# Editing an antibody against a Dietzia HNH endonuclease

A tryptophan sat on a helix of our target, an HNH endonuclease family protein from Dietzia. It offered an antibody both a broad ring to lean against and a ring NH that could donate a hydrogen bond. Around it lay leucines, another tryptophan, an arginine and an acidic loop.

The target sequence was: MDRSAAGCEVSTGILVDPYTGRLVDAGVTGVRGIHVDHIYPLAAAWDLGAWRWRPERRAAFANDVDRNLLAVIGSVNSAKGDATPEDWMPPDVARHCFYAARYLTAAIAYGLPVTNADHQVLAKAVSRCPVGD

We began from this antibody Fv: VH: QVQLQQSGAELVRPGASVTLSCKASGYTFTPRPIHWVKQTPVHGLEWIGTIRPGSSVTAYNQKFKGKAILTAGKSSSTAYMELRSLTSEDSAVYYCTGEYNNPIYWGQGTLVTVSA VL: DVVMTQTPLSLPVSLGDQASISCRSSQSLLDIFRKNALHWYLQKPGQSPNLLIYKVSNRASGVPDRFSGSGSGTDFTLKISRVEAEDLGVYFCSQSGSHPLTFGGGTKLEIK

A model of the two together, with the target as the first chain:
């Protein structure tokens, strides 16, 4: 089970969905309404080069809680599917900076490519990040 | 309803090239992979390669590198396979396949006959 | 390359018999990205392969429950509890857990 709702965890209590900003009470909704999302999707990673990796590296990527996993609302996760930023971004524009940073972090850490179309979307999202944080 | 509609049979001469098409309908075409498969009595079913529409990233079976070129048109929801420098060994039925929500869908197949 | 070995190559049956087809992969299909990526197809004469079972044990839509799949790792089985005339044809297993994608050589289910 995921950790508590400060971005990635679900055990009991309140989840703030990282893609919509909506509050979800895990005690009311139940764990079934909350999915674990791979930020950089496994299917995209496979298609874009992970099929060449050793199985141990694929397992590391698939289980990388700190870089590539989030607890999210199940319906939002289903809408994302295996889409990359060209085809899907979080519905709440306020979450685009966060998503782009996490997507790029996972890509860099594992040497995964970012296509030209995805790059354009991610660059726009990063331009919304606060200056001097 | 998911459908993969393939182009019609081809009769071509040795040394020529041919392009086969596979039009998808009933689901969101990008970014779902399209695979191409060759079938002959001698070798059975052989995977040729895969394309991820949108990005157009491909993976090829080494046996078919240089023989087959995979492309896709996002706006037309159509995948294409060009077969180059045709020989009689390229005579086969060629299928496209796609995956949507776990089930795997197959096109009806395209017969390619290479004859002098 | 992952080699998919089917046995038997030919399976003569009487209608109503049980049938069992084996598929063995040369490498484990337990990859975390592509878990259980072993599939079964039936190809009837003049037709494309039709999906029966995906991911080892899941029946495709419209496939009768007399078809079942099982197995793990390298050893997989398709069973037909009572063969009907519409079940005759060539059965293939395939794996999509490793490139290149590979297929078994086929098992012809035919009336003895």
């Amino acid at each position: 089970m995921d950790r508590s709702a400060a971005g990635c965890e679900v055990s009991t209590g309140i989840l703030v969905d990282p893609y919509t900003g909506r509050l979800v009470d895990a005690g009311v909704t139940g764990v079934r309404g909350i999915h674990v999302d791979h930020i950089y999707p496994l299917a995209a990673a496979w298609d874009l080069g992970a099929w060449r990796w050793r199985p141990e590296r694929r397992a590391a990527f698939a289980n990388d809680v700190d870089r590539n996993l989030l607890a999210v609302i199940g319906s939002v996760n289903s809408a994302k599917g295996d889409a990359t930023p060209e085809d899907w971004m979080p519905p709440d524009v306020a979450r685009h900076c966060f998503y782009a940073a996490r997507y790029l972090t996972a890509a860099i850490a594992y040497g995964l490519p970012v296509t030209n179309a995805d790059h354009q979307v991610l660059a726009k999202a990063v331009s919304r990040c606060p200056v001097g944080d | 309803q998911v459908q993969l509609q393939q182009s019609g049979a081809e009769l071509v001469r040795p040394g020529a090239s041919v392009t086969l098409s596979c039009k998808a309908s009933g689901y969101t075409f990008t970014p779902r992979p399209i695979h191409w498969v060759k079938q002959t009595p001698v070798h059975g079913l052989e995977w040729i390669g895969t394309i991820r529409p949108g990005s157009s990233v491909t993976a090829y079976n080494q046996k078919f590198k240089g023989k087959a070129i995979l492309t896709a048109g996002k706006s037309s929801s159509t995948a294409y396979m060009e077969l180059r420098s045709l020989t009689s060994e390229d005579s086969a039925v060629y299928y496209c396949t796609g995956e949507y929500n776990n089930p795997i869908y197959w096109g009806q197949g395209t017969l390619v006959t290479v004859s002098a | 390359d992952v080699v998919m070995t089917q046995t038997p190559l030919s399976l003569p049956v009487s209608l109503g018999d049980q049938a069992s087809i084996s598929c063995r992969s040369s490498q484990s299909l337990l990859d975390i990205f592509r878990k259980n990526a072993l599939h079964w197809y039936l190809q009837k004469p003049g037709q494309s392969p039709n999906l029966l079972i995906y991911k080892v044990s899941n029946r495709a839509s419209g496939v009768p429950d007399r078809f079942s799949g099982s197995g793990s790792g390298t050893d997989f089985t398709l069973k037909i509890s009572r063969v009907e005339a519409e079940d005759l044809g060539v059965y293939f297993c395939s794996q999509s857990g490793s490139h290149p994608l590979t297929f078994g050589g086929g098992t012809k289910l035919e009336i003895k």

Every structure and outcome here was computed by a model, and nothing was measured at the bench. Numbering runs sequentially along each chain, without an antibody scheme, and antibody residues are marked heavy or light.

Our tryptophan was target W46. At the start, light F33 and light R34 rested against it, light D31 formed a salt bridge with target R58, and light H99 touched target W51. Heavy R52 paired with target D47, heavy V57 and heavy A59 met target L48 and W51 respectively, and heavy K74 reached target E86 and D87 in the acidic loop. Each step was compared with the best design up to that point, which I will call the template.

## Step 1: light I32P and F33I

Light I32P and F33I, neighbors in CDR-L1, were together predicted to be beneficial. The proline kept the old isoleucine's contacts with target R58 and A59 but let go of A62. At light position 33, phenylalanine had spread across target L42, A45, W46, A50, R58, F61 and A62, whereas isoleucine touched only L42, W46 and R58. Elsewhere, heavy T30 gained a hydrogen bond to target D87.

Perhaps a stiffer loop with a smaller side chain let the antibody settle differently, though neither edit could be credited alone. Both entered the template.

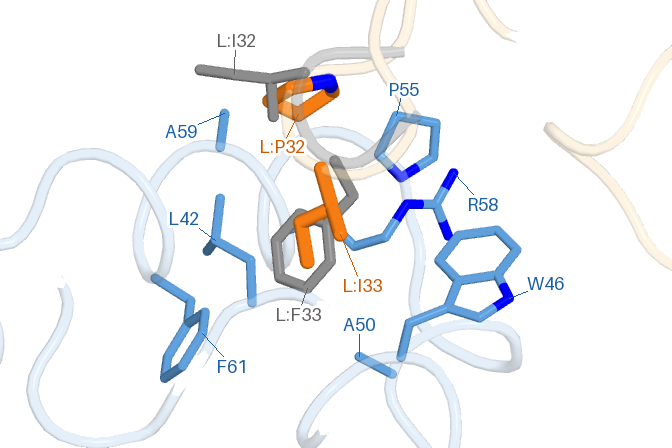
Light I32P and F33I are shown near target L42, W46, R58 and A59, with old side chains in gray, new ones in orange and target residues in blue. Only one of the repeated predictions is pictured each time, with dashes for its possible hydrogen bonds; the text follows the consensus of the predictions, so the two can differ.

## Step 2: light I33T

Light I33T made the antibody far less likely to bind, by the model. Isoleucine had lain against target L42, W46 and R58; with threonine, the antibody could not be placed reliably. This patch had accepted both phenylalanine and isoleucine, so it probably needed more hydrocarbon than a small, polar threonine could supply. The template kept isoleucine.

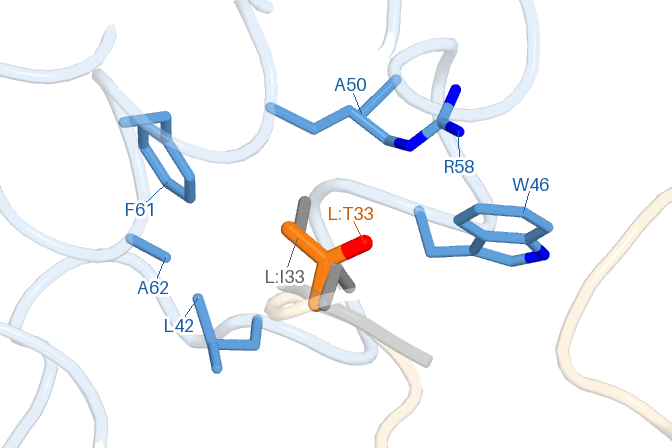
Light I33T is shown among target L42, W46, R58 and F61.

## Step 3: light R34F

Light R34F, also in CDR-L1, was predicted to be strongly deleterious. Arginine had rested on target W46, and the variant gave no trustworthy arrangement to inspect. A positive side chain can be attracted to the face of a tryptophan ring, so the lost charge was one plausible explanation. The arginine stayed.

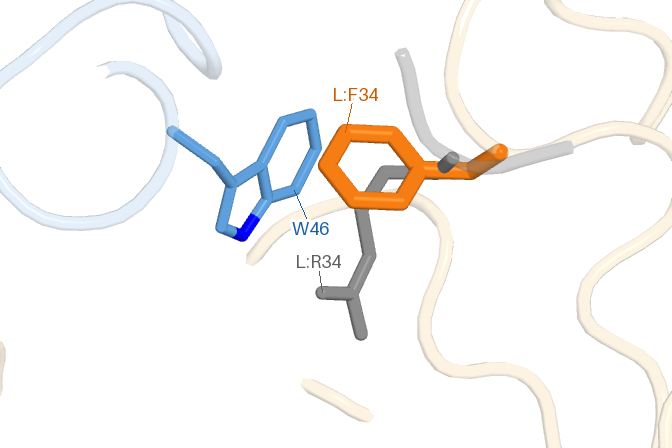
Light R34F is shown beside target W46.

## Step 4: light G97A

Light G97A, in CDR-L3, scored above the template. Glycine and alanine both only grazed target W46, but nearby light H99 gained a hydrogen bond to that tryptophan. Alanine allows the backbone less freedom than glycine, and it may have steadied the loop in a shape that suited the histidine. The edit was carried forward.

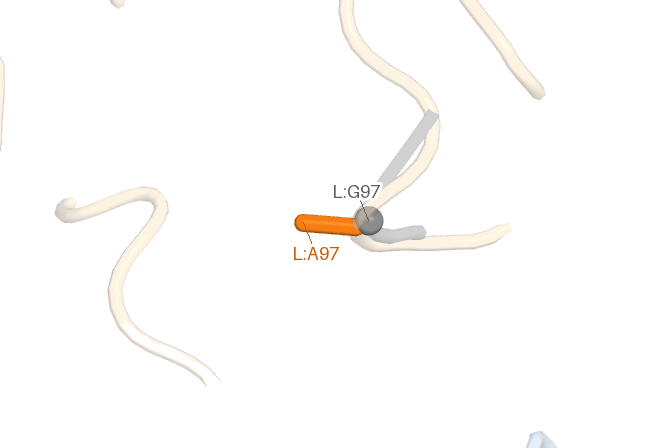
Light G97A is shown with no target residue near enough to be drawn.

## Step 5: light D31E, S96W and H99N

The combination of light D31E, S96W and H99N was predicted to be neutral. The longer glutamate preserved the salt bridge with target R58 and also reached target W46. Light S96 had brushed that ring, while its tryptophan replacement found no lasting contact. Asparagine at light position 99 still touched target W51, but lost both the packing and the hydrogen bond with target W46.

Gains and losses may have cancelled, or each may have been small. The template was unchanged.

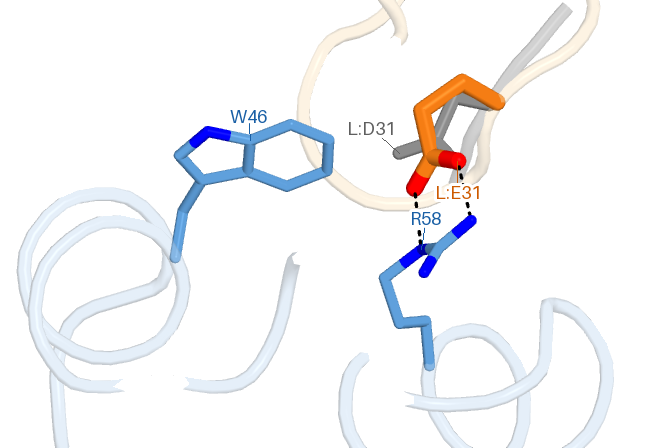
Light D31E is shown with target W46 and R58.

## Step 6: light D31W and S98I

Light D31W with light S98I scored far below the template. The model found no dependable placement for this variant. Tryptophan could not replace the salt bridge to target R58 that both aspartate and glutamate had made, and isoleucine added bulk in CDR-L3 where serine had only skimmed target W46. The lost charge pair was a reasonable suspect, but the edits were not separated. Neither was kept.

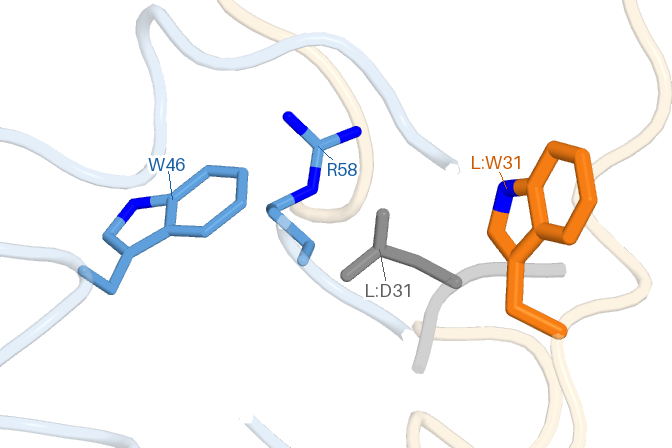
Light D31W is laid onto the template's pose beside target W46 and R58.

## Step 7: heavy R52I and light P32W

Heavy R52I and light P32W were jointly predicted to be very harmful. In CDR-H2, the arginine had lain along target A44, D47 and L48 and made a salt bridge with D47, which a short, uncharged isoleucine could not do. The proline had sat against target R58 and A59, where tryptophan may have been too large. No reliable complex emerged, and either edit could have been responsible. Both were dropped.

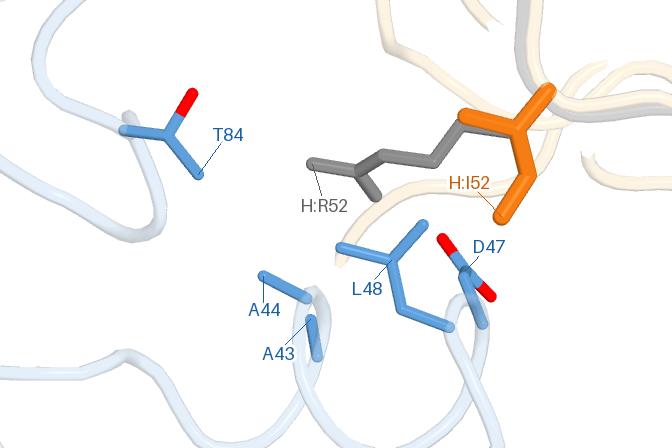
Heavy R52I is laid onto the template's pose near target A44, D47 and L48.

## Step 8: heavy P31Y and light H99M

With heavy P31Y and light H99M, the design was less likely to bind, by the model. In CDR-H1, proline had scarcely reached target D87, whereas tyrosine leaned on target A83 and D87 and hydrogen-bonded to the A83 backbone. Methionine retained the histidine's contact with target W51 but gave up its packing and hydrogen bond with target W46. That loss may have outweighed the new loop contacts, although the tyrosine could have carried its own cost. The template stood.

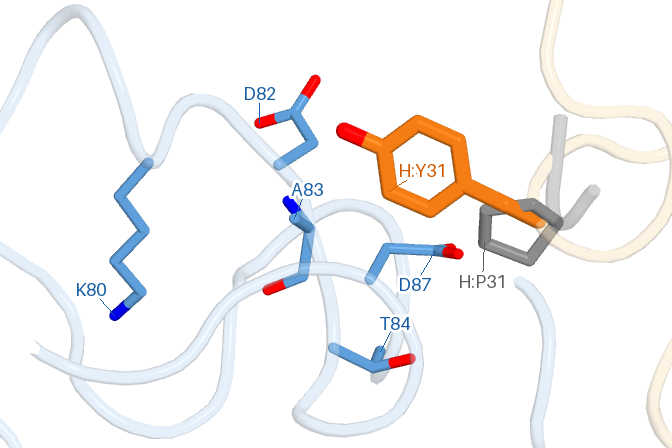
Heavy P31Y is shown near target D82, A83, T84 and D87.

## Step 9: heavy P33A, S55A and V57T

Heavy P33A, S55A and V57T were predicted to be helpful as a group. Heavy position 33, in CDR-H1, stayed at the fringe of target D47. In CDR-H2, serine had rested on target T115, while alanine only brushed target L48 and T115. Threonine, shaped much like valine, kept the contact with target L48.

These local changes did little to explain the gain. Elsewhere, however, heavy T28 and heavy P31 now settled against target D87, suggesting a closer fit of CDR-H1 to the acidic loop. All three edits joined the template.

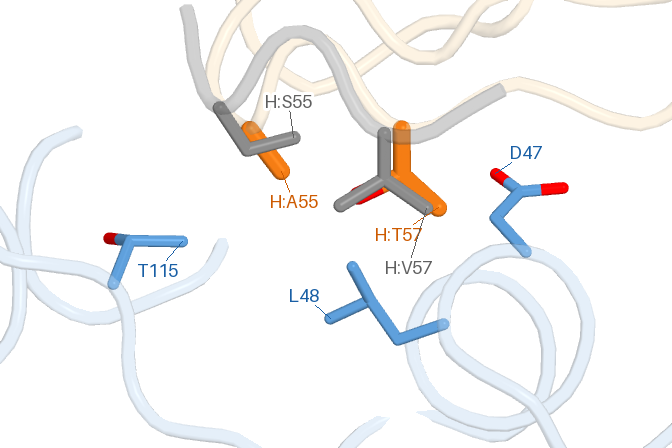
Heavy V57T and S55A are shown with target D47, L48 and T115.

## Step 10: heavy P31R, heavy Y100W and light H99Y

Heavy P31R, heavy Y100W and light H99Y together scored far below the template. Arginine kept the proline's contacts with target A83 and D87 and added a salt bridge to D87. Neither aromatic residue at heavy position 100, in CDR-H3, engaged the target steadily. Tyrosine at light position 99 touched target W51 but lost the histidine's hold on target W46.

Heavy T30 also lost its hydrogen bond to target D87, and heavy R52 slipped off target A44 and L48. The new salt bridge apparently could not make up for such widespread disturbance, and the set was discarded.

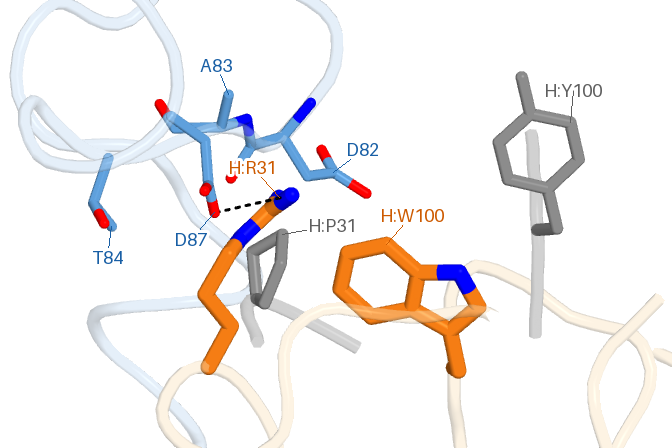
Heavy P31R and Y100W are shown with target D82, A83, T84 and D87.

## Step 11: heavy P31R

Heavy P31R alone was predicted to be deleterious. Like proline, arginine touched target A83 and D87, and it added salt bridges to target D82 and D87. Yet heavy T30 switched its hydrogen bond from target D87 to E86, heavy T57 left target L48, and light H99 lost its hydrogen bond to target W46. Satisfying the acidic loop may have pulled the rest of the antibody out of register. The proline remained.

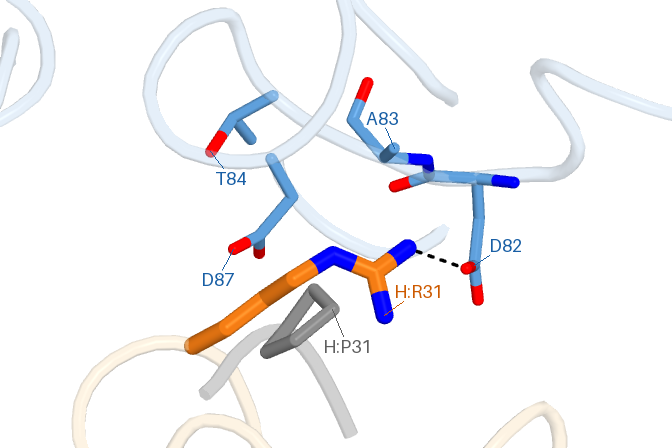
Heavy P31R is shown beside target D82, A83, T84 and D87.

## Step 12: light A97G and H99M

Light A97G with light H99M left the design much less likely to bind, by the model. Glycine, like alanine, made only glancing contact, and methionine again kept target W51 while losing W46. Heavy R32 gained a salt bridge to target D47 and heavy A55 met target L48, but heavy T28, T30 and P31 all lost their hold on target D87. The result fitted the idea that light A97 and H99 worked together, and the template retained both.

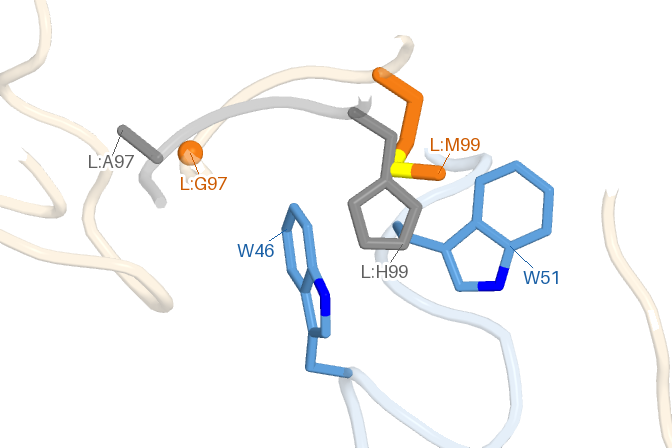
Light H99M and A97G are shown with target W46 and W51.

## Step 13: light H99Y

Light H99Y by itself was predicted to be harmful. Tyrosine lay against both target W46 and W51, as histidine had, but lacked the hydrogen bond to W46. Heavy T28, T30 and P31 again lost their contacts with target D87. An aromatic ring alone therefore seemed insufficient; histidine's smaller size, its hydrogen bond or both may have mattered. The edit was set aside.

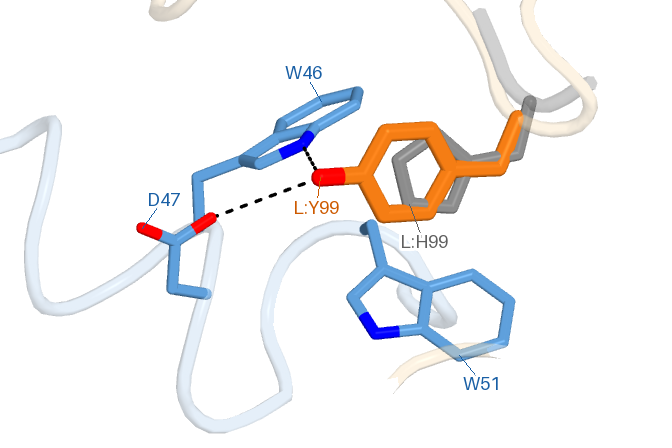
Light H99Y is shown near target W46, D47 and W51.

## Step 14: heavy T28E and light A97M

Heavy T28E and light A97M were predicted to be severely deleterious. The model could not settle on a complex. Threonine had touched target D87, where glutamate would have brought like charges together. Alanine had just grazed target W46, and a long methionine may have crowded CDR-L3. Either explanation was possible, and neither edit was adopted.

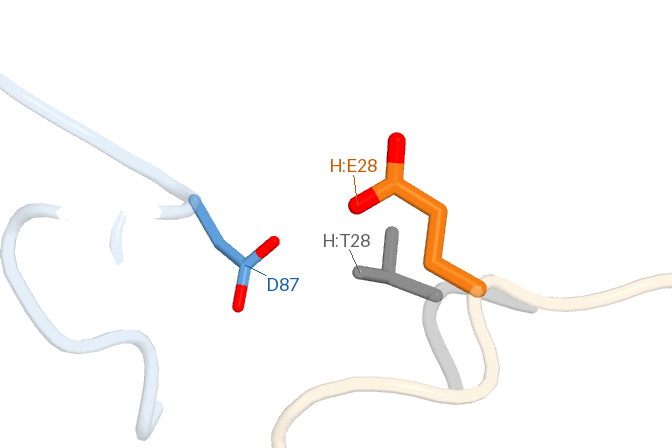
Heavy T28E is laid onto the template's pose beside target D87.

## The final design and what this target wanted

The best design was the template from step 9, carrying light I32P, F33I and G97A with heavy P33A, S55A and V57T. By the model, it was far more likely to bind than the starting antibody, and its interface was predicted with confidence.

Its sequence was: VH: QVQLQQSGAELVRPGASVTLSCKASGYTFTPRAIHWVKQTPVHGLEWIGTIRPGASTTAYNQKFKGKAILTAGKSSSTAYMELRSLTSEDSAVYYCTGEYNNPIYWGQGTLVTVSA VL: DVVMTQTPLSLPVSLGDQASISCRSSQSLLDPIRKNALHWYLQKPGQSPNLLIYKVSNRASGVPDRFSGSGSGTDFTLKISRVEAEDLGVYFCSQSASHPLTFGGGTKLEIK

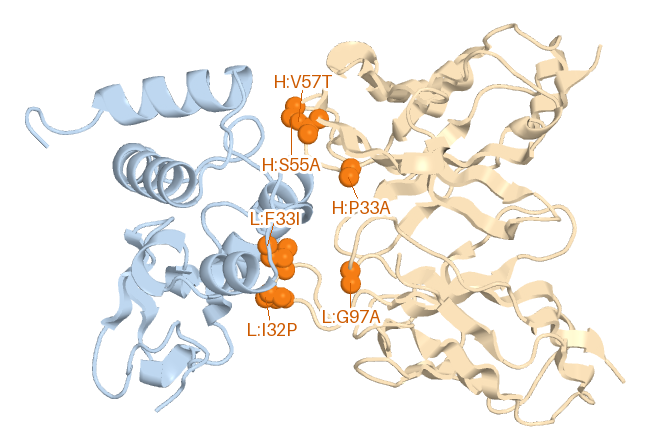
The whole final complex is shown with the target in pale blue, the antibody in pale orange and side chains that differ from the start as orange spheres.

Around target W46, the predictions favored a hydrophobic side chain at light position 33, arginine at light 34, a small alanine at light 97 and a hydrogen-bonding histidine at light 99. Asparagine at that last position was tolerated in one combination. Target R58 was best served by an acidic residue at light 31, with a compact proline beside it at light 32.

On the heavy chain, the favored design paired heavy R52 with target D47 and heavy K74 with target E86. Small side chains did the rest: heavy T57 and A59 met target L48 and W51, while heavy T28, T30 and P31 gathered around target D87.

The predictions argued against threonine at light 33, phenylalanine at light 34, tyrosine at light 99 and arginine at heavy 31. Less directly, because those edits came in groups, they discouraged removing the salt bridges to target D47 and R58 or adding bulk at light 32 and 97. Above all, they favored keeping the tryptophan's helix and the acidic loop engaged together over adding contacts to one at the other's expense.